Sequence edits to a minibinder against a Macrococcus GNAT family N-acetyltransferase

The starting design is a 93-residue minibinder that lays an N-terminal loop and two helices against a GNAT family N-acetyltransferase from Macrococcus, mostly over the target's strands and loops. All structures and binding effects described here are computed, and none is measured.

Target sequence: MIHSKIKEFNKPNWGEWEEFNYHIKDGSIVIAGIVAESRYQTVEIEFLYVDNEYRKQGLAKQLLDYLEIVAKKQGMTSILVNTYSFQAPEFYLKMGYELLFKIEKAFGNVDQYYYRKQI

Starting binder sequence: SLRIEPDGSESERLEVRMVALINMVRQMREASEDSDEPIDEDEREAISVFMRRHFPDFGDLFQELIDALESGNQSLAELAEALEAIYDRAMNQ

Predicted structure:
Amino acid sequence: MIHSKIKEFNKPNWGEWEEFNYHIKDGSIVIAGIVAESRYQTVEIEFLYVDNEYRKQGLAKQLLDYLEIVAKKQGMTSILVNTYSFQAPEFYLKMGYELLFKIEKAFGNVDQYYYRKQI
Amino acid sequence: SLRIEPDGSESERLEVRMVALINMVRQMREASEDSDEPIDEDEREAISVFMRRHFPDFGDLFQELIDALESGNQSLAELAEALEAIYDRAMNQ
Repeated sequence: MIHSKIKEFNKPNWGEWEEFNYHIKDGSIVIAGIVAESRYQTVEIEFLYVDNEYRKQGLAKQLLDYLEIVAKKQGMTSILVNTYSFQAPEFYLKMGYELLFKIEKAFGNVDQYYYRKQI
Repeated sequence: SLRIEPDGSESERLEVRMVALINMVRQMREASEDSDEPIDEDEREAISVFMRRHFPDFGDLFQELIDALESGNQSLAELAEALEAIYDRAMNQ
């Protein structure tokens, strides 16, 4: 019936709780996606992925740029994301994110990076 | 000319999460030097955390994903194949 009212949690003294979930298809197949949610005025990206066969076509940048535009229009002031060393952590630096901290050897020899961008 | 679209349906929510999970496993495999070794404890924990964070609302499918992860002696490549099979079946329902 009215999905947006359930999603908002009905908590008037909180910031708006919003989902920022977008994808890109090639035909009927999802080839890229971003999943994020707001907390107060910060959007936290849960994941961002691009299918291996579609890398280097700028799809991750397109999804991230789109998220940043929509989030800013909705009054968000920052975006937070974490990523592993086997993903592309330098991607976020290229997109203007600031490294907040790094957890070395989060598992095995894999590091975890936390990034933030003021928008 | 590929277009960004919001996730509008439960099926689209699931599809995006499944392909992200499969992609994470493939990325872990690409980073691994030991292509045929069983998934180690740290790799299993990282994948388990992703599954438990993003799939608990999907009922029997969530249990299938956990069962696939907890199969003994499998490699990351074998897990990716199992997850792809689950994905193909789920998207055909």

The binder's loop pairs backbone to backbone with target Asn21 and His23. Helix 1 crosses target Val30, Phe47 and Tyr49 and reaches Phe86, while helix 2 meets target Glu46, Phe47 and Phe107. Each mutant is made from, and compared with, the best design so far, called the parent.

(1) Glu12 to Lys and Val16 to Leu, both in helix 1, make the modelled interface deteriorate sharply. In the parent, Glu12 forms a salt bridge with target Lys25, and Val16 rests against target His23, Val30 and Phe47. The mutant cannot be placed reliably on the target, so charge repulsion and crowding are only possible explanations.

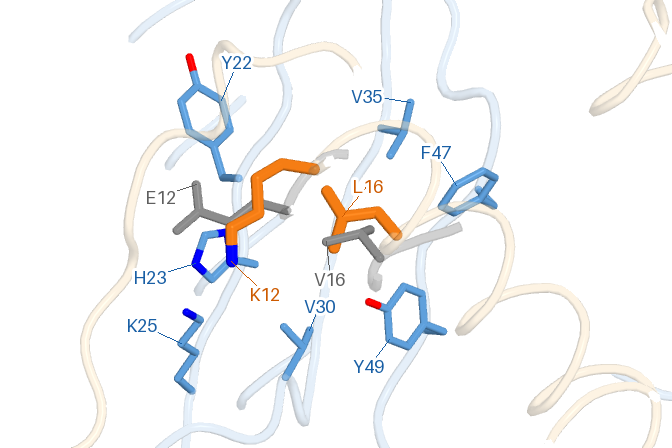
Binder edits Glu12 to Lys and Val16 to Leu, with old side chains in gray, new ones in orange, and target residues including His23, Lys25, Val30 and Phe47 in blue. The close-ups each come from a single predicted structure, whose polar contacts are dashed; some don't hold up in repeat predictions, and the text doesn't count them.

(2) When Glu12 to Lys is paired with Arg53 to Glu in helix 2, the modelled interface deteriorates. Lys12 still touches target His23, but the salt bridges from position 12 to target Lys25 and from position 53 to target Glu46 both disappear. New bridges from binder Glu5 and Arg13 apparently do not compensate. Either charge reversal could be responsible.

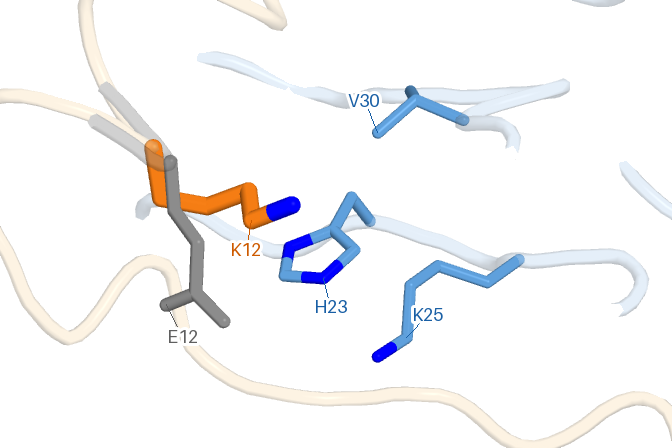
Binder Glu12 to Lys, with target His23, Lys25 and Val30.

(3) Asp42 to Ser, in helix 2, leaves the modelled interface essentially unchanged. Serine keeps the contact with target Phe107 and gives up a hydrogen bond to the backbone of target Gly108, which suggests that this bond is dispensable. The edit is not carried forward.

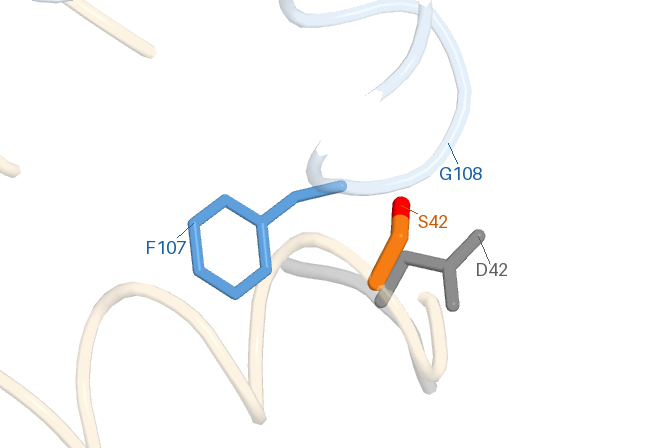
Binder Asp42 to Ser, with target Phe107 and Gly108.

(4) With Glu15 to Gln and Ala20 to Glu in helix 1, the modelled interface holds steady, and the parent stays. Gln15 remains against target Val30 but no longer hydrogen bonds to its backbone. Glu20 meets target Phe47 and Tyr49 as alanine does, so a longer side chain seems to be tolerated here without finding a new partner.

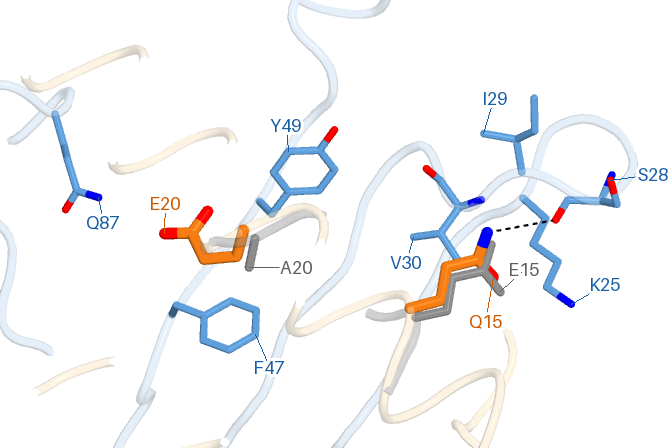
Binder Glu15 to Gln and Ala20 to Glu, with target residues including Val30, Phe47 and Tyr49.

(5) The single edit Glu12 to Arg causes the modelled interface to deteriorate. Arginine reaches target His23 and Val30, but it puts a positive charge beside target Lys25, where glutamate forms a salt bridge. An unfavorable charge pairing is the likely cause, and it would also fit both Lys12 mutants.

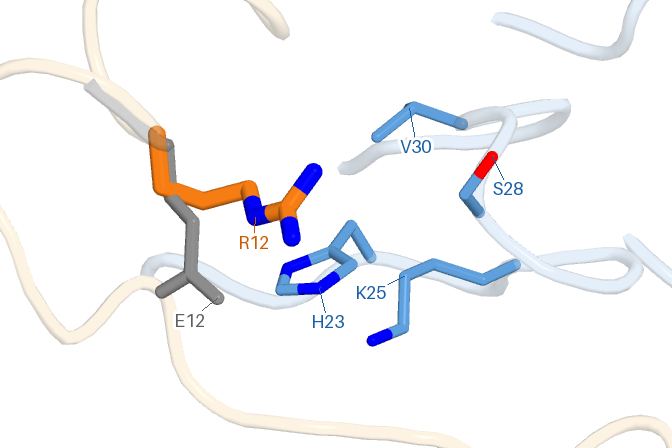
Binder Glu12 to Arg, with target His23, Lys25, Ser28 and Val30.

(6) Glu5 to Arg, in the N-terminal loop, makes no appreciable difference to the modelled interface and is not kept. Both residues hydrogen bond to target His23 through their backbone, which probably explains why the side chain's charge matters so little.

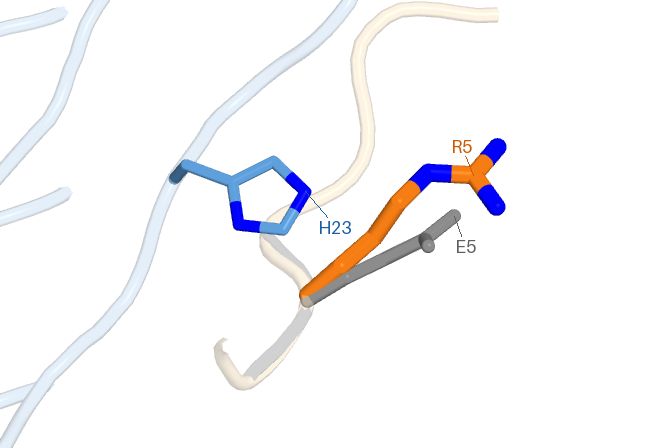
Binder Glu5 to Arg, with target His23.

(7) After Arg17 to Leu in helix 1, the modelled interface deteriorates severely. Arginine lies against target Phe47, whereas leucine leaves that ring and only grazes target Val35. Farther along the helix, binder Gln27 loses target Phe86 and its hydrogen bond to target Gln87. Arginine's long chain and flat guanidinium group suit an aromatic face, and leucine may lack the reach.

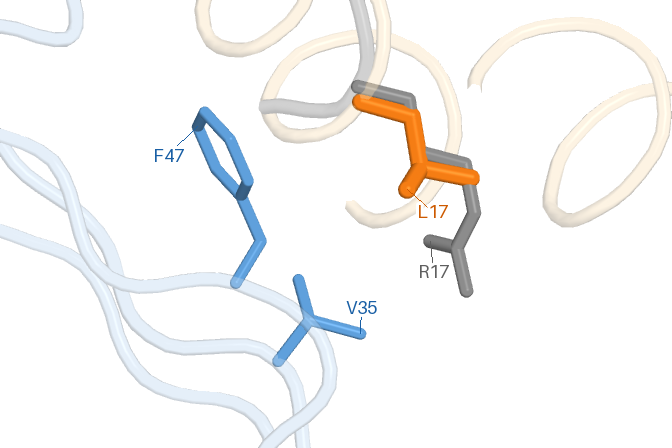
Binder Arg17 to Leu, with target Val35 and Phe47.

(8) Glu30 to Asp in helix 1 leaves the modelled interface much as it is, and the parent is retained. Glutamate only brushes target Asn52 and Arg55, and the shorter aspartate has no lasting contact. There appears to be little to lose at this edge.

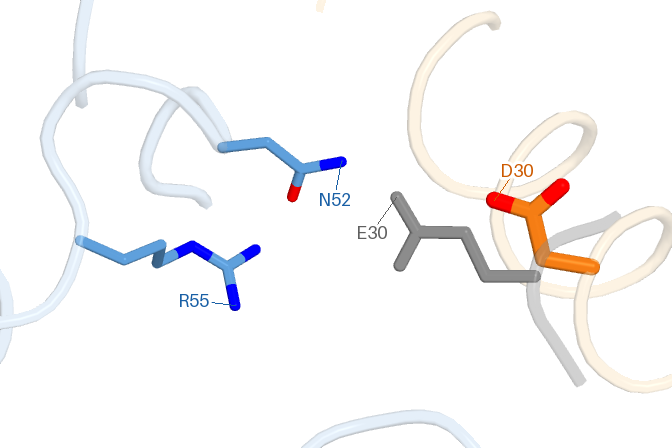
Binder Glu30 to Asp, with target Asn52 and Arg55.

(9) Arg17 to Val is combined with Ala46 to Ser in helix 2, and the modelled interface deteriorates greatly. Binder Ser46 keeps alanine's contact with target Phe107, but Val17 hardly reaches target Phe47, and binder Glu12 loses target His23 and Lys25. The edits are not separated, although the resemblance to mutant 7 points to the loss of Arg17.

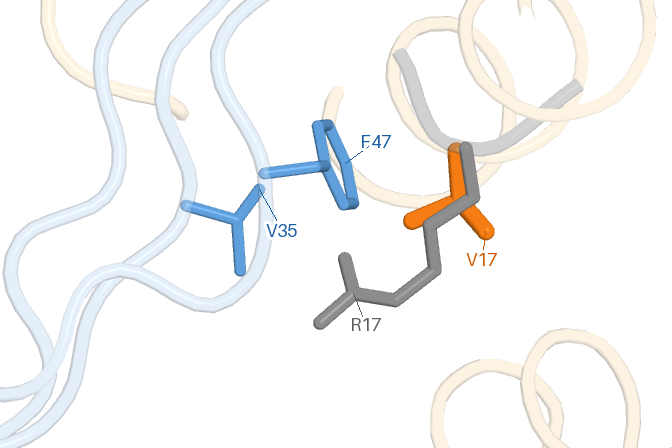
Binder Arg17 to Val, with target Val35 and Phe47.

(10) Ala46 to Leu improves the modelled interface. Alanine touches only target Phe107, while leucine extends to target Tyr84, Phe86 and Val110 as well. Binder Glu45 and Val49 also settle against Phe107, although binder Asp42 loses its hydrogen bond to target Gly108. The larger nonpolar side chain probably fills a largely aromatic pocket that alanine leaves open. This mutant becomes the parent.

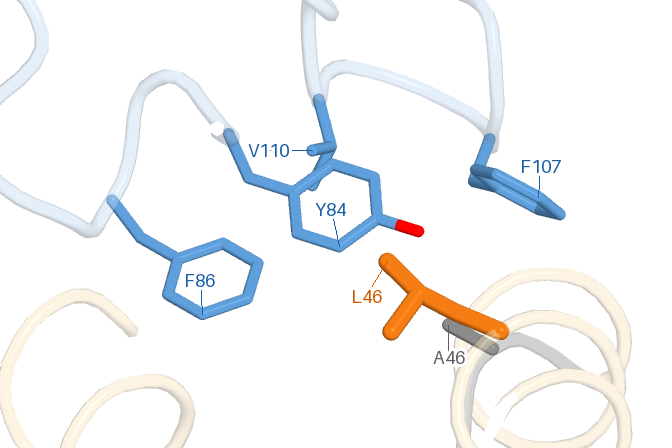
Binder Ala46 to Leu, with target Tyr84, Phe86, Phe107 and Val110.

(11) Met28 to Ile and Glu30 to Asp, both in helix 1, have little net effect on the modelled interface. Isoleucine takes over methionine's nonpolar contact with target Phe86, Asp30 gives up a marginal one with target Asn52, and binder Leu46 slips off target Val110. Neither edit is kept.

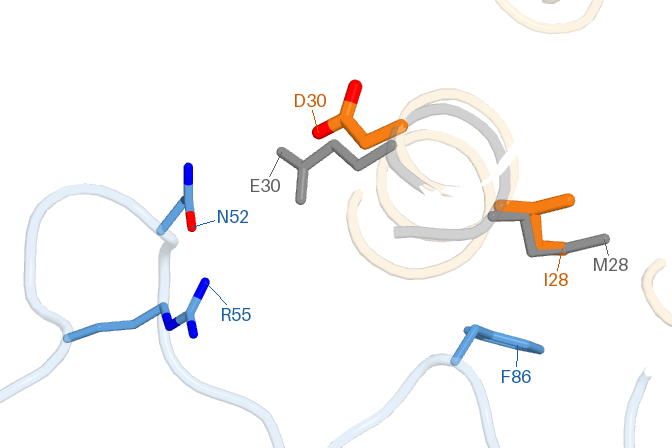
Binder Met28 to Ile and Glu30 to Asp, with target Asn52, Arg55 and Phe86.

(12) With Asp7 to Val in the loop and Ala20 to Gly in helix 1, the modelled interface improves. Val7 preserves the backbone pairing with target Asn21 and trades a hydrogen bond to target His23 for packing against the rings of target Tyr22 and His23. Gly20 nearly withdraws from target Phe47 and Tyr49, while binder Val16 leaves His23 for target Val35 and Tyr49, hydrogen bonding to the tyrosine through its own backbone. Valine may suit the strand-like pairing, and glycine may let the helix settle closer, but their contributions cannot be separated. Both edits pass into the new parent.

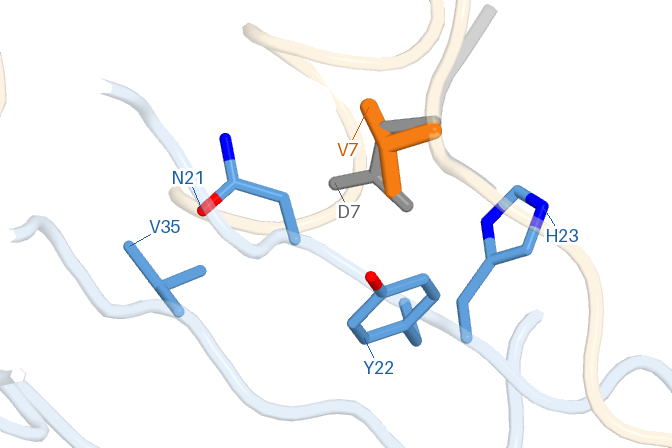
Binder Asp7 to Val, with target Asn21, Tyr22, His23 and Val35.

(13) Gly20 to Tyr, together with His54 to Leu in helix 2, makes the modelled interface deteriorate. Tyrosine contacts target Phe47 and Tyr49 and hydrogen bonds to target Gln87, yet the bond from binder Val16 to Tyr49 is lost. Leu54 lacks histidine's contact with target Glu46, and binder Phe50 leaves Phe47. The bulky ring may displace its neighbors, or the loss of histidine may be the cost.

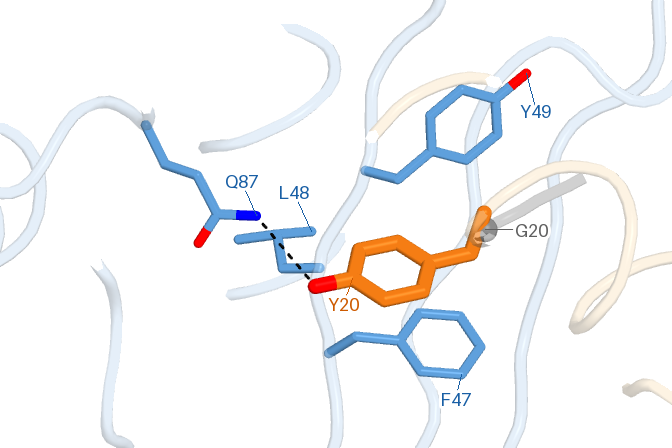
Binder Gly20 to Tyr, with target Phe47, Leu48, Tyr49 and Gln87.

(14) In the mutant carrying Glu12 to Ile and His54 to Arg, the modelled interface deteriorates markedly. Ile12 still touches target His23, and Arg54 keeps target Glu46 and Phe47 while adding a hydrogen bond to the backbone of Glu46. Binder Arg53 loses its salt bridge to that glutamate, and binder Val16 leaves target Val35. These modest shifts do not readily explain so large an effect.

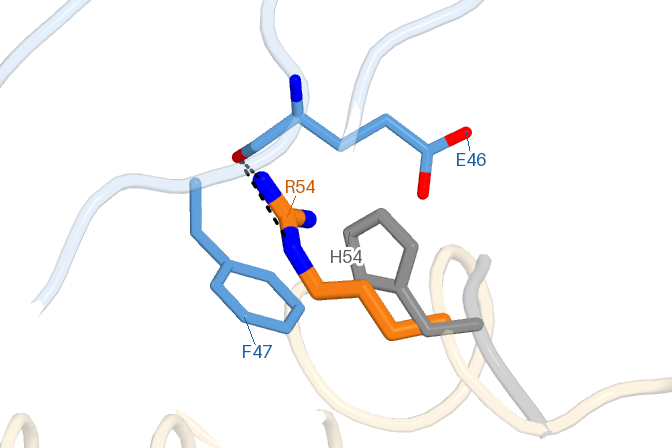
Binder His54 to Arg, with target Glu46 and Phe47.

(15) Arg53 to Glu on its own leaves the modelled interface about level with the parent's and is not adopted. The salt bridge to target Glu46 disappears, while binder His54 gains a hydrogen bond to the same residue. The bridge therefore seems replaceable, which points to Lys12 as the main liability in mutant 2, although the parents differ.

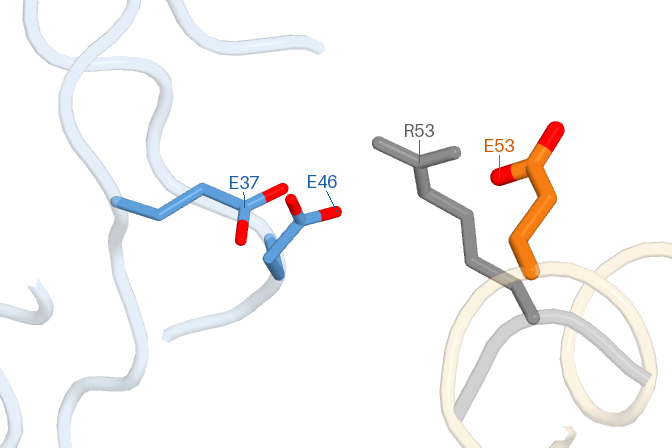
Binder Arg53 to Glu, with target Glu37 and Glu46.

(16) Glu5 to Arg, repeated on the current parent, again neither improves nor weakens the modelled interface to any real extent. The backbone pairing with target His23 persists, and a new salt bridge between binder Glu15 and target Lys25 brings no evident benefit. Glu5 stays.

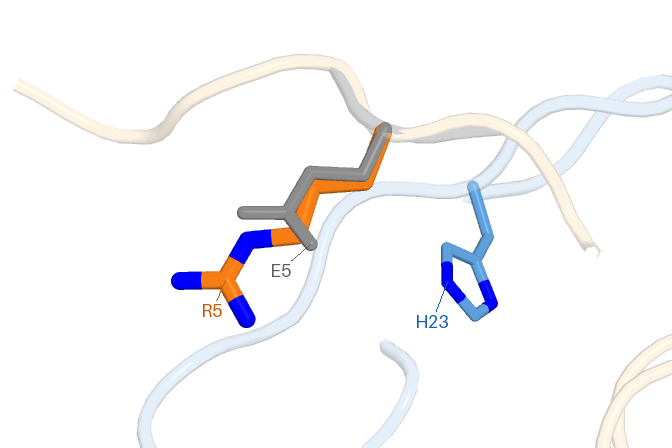
Binder Glu5 to Arg, shown beside target His23.

(17) Val7 to Asn and Glu45 to Ile, the latter in helix 2, produce a large deterioration in the modelled interface. Asn7 holds the backbone pairing with target Asn21 but loses target Tyr22 and His23, and binder Val16 gives up target Val35 and its hydrogen bond to target Tyr49. Ile45 touches target Phe107 just as glutamate does. The contacts implicate position 7, though an effect of Ile45 cannot be excluded.

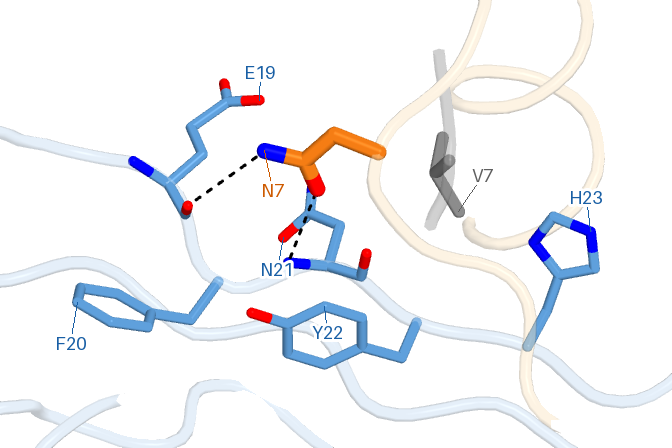
Binder Val7 to Asn, with the target strand from Glu19 to His23.

The best design overall is mutant 12, which carries Asp7 to Val, Ala20 to Gly and Ala46 to Leu. Its modelled interface is greatly improved over the starting design's and is predicted with confidence.

Final binder sequence: SLRIEPVGSESERLEVRMVGLINMVRQMREASEDSDEPIDEDERELISVFMRRHFPDFGDLFQELIDALESGNQSLAELAEALEAIYDRAMNQ

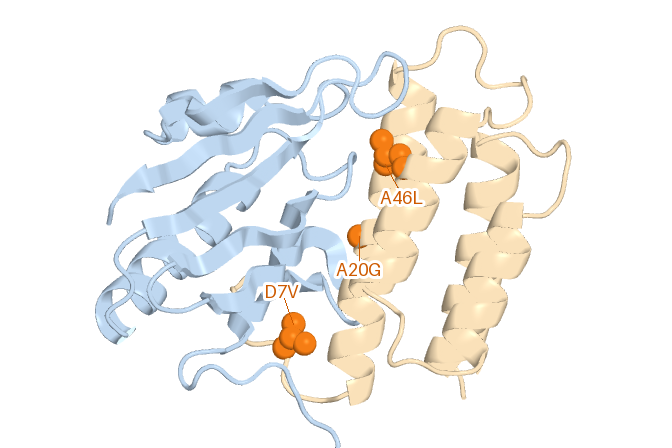
The whole final complex, with the target in pale blue, the binder in pale orange and the side chains that differ from the start as orange spheres.

Against this target, the predictions favor close packing on aromatic side chains, anchored by backbone pairing with target Asn21 and His23. The clearest preference is for a sizeable nonpolar residue, leucine, at binder position 46, among target Tyr84, Phe86, Phe107 and Val110. Binder Val7 and Gly20 are favored as a pair, with valine against target Tyr22 and His23 and a minimal residue facing target Phe47 and Tyr49. The predictions also favor keeping the long binder Arg17 on Phe47 and the acidic binder Glu12 near target His23 and Lys25. Binder Val16 and His54 are probably worth retaining, though they are changed only in double mutants.

The changes to avoid are a positive charge at binder position 12 and a shorter, branched side chain at 17. Asparagine at 7 and tyrosine at 20 are also suspect, on the weaker evidence of paired edits. Binder positions 5, 15, 28, 30, 42 and 53 tolerate the replacements tried, with no predicted gain in binding.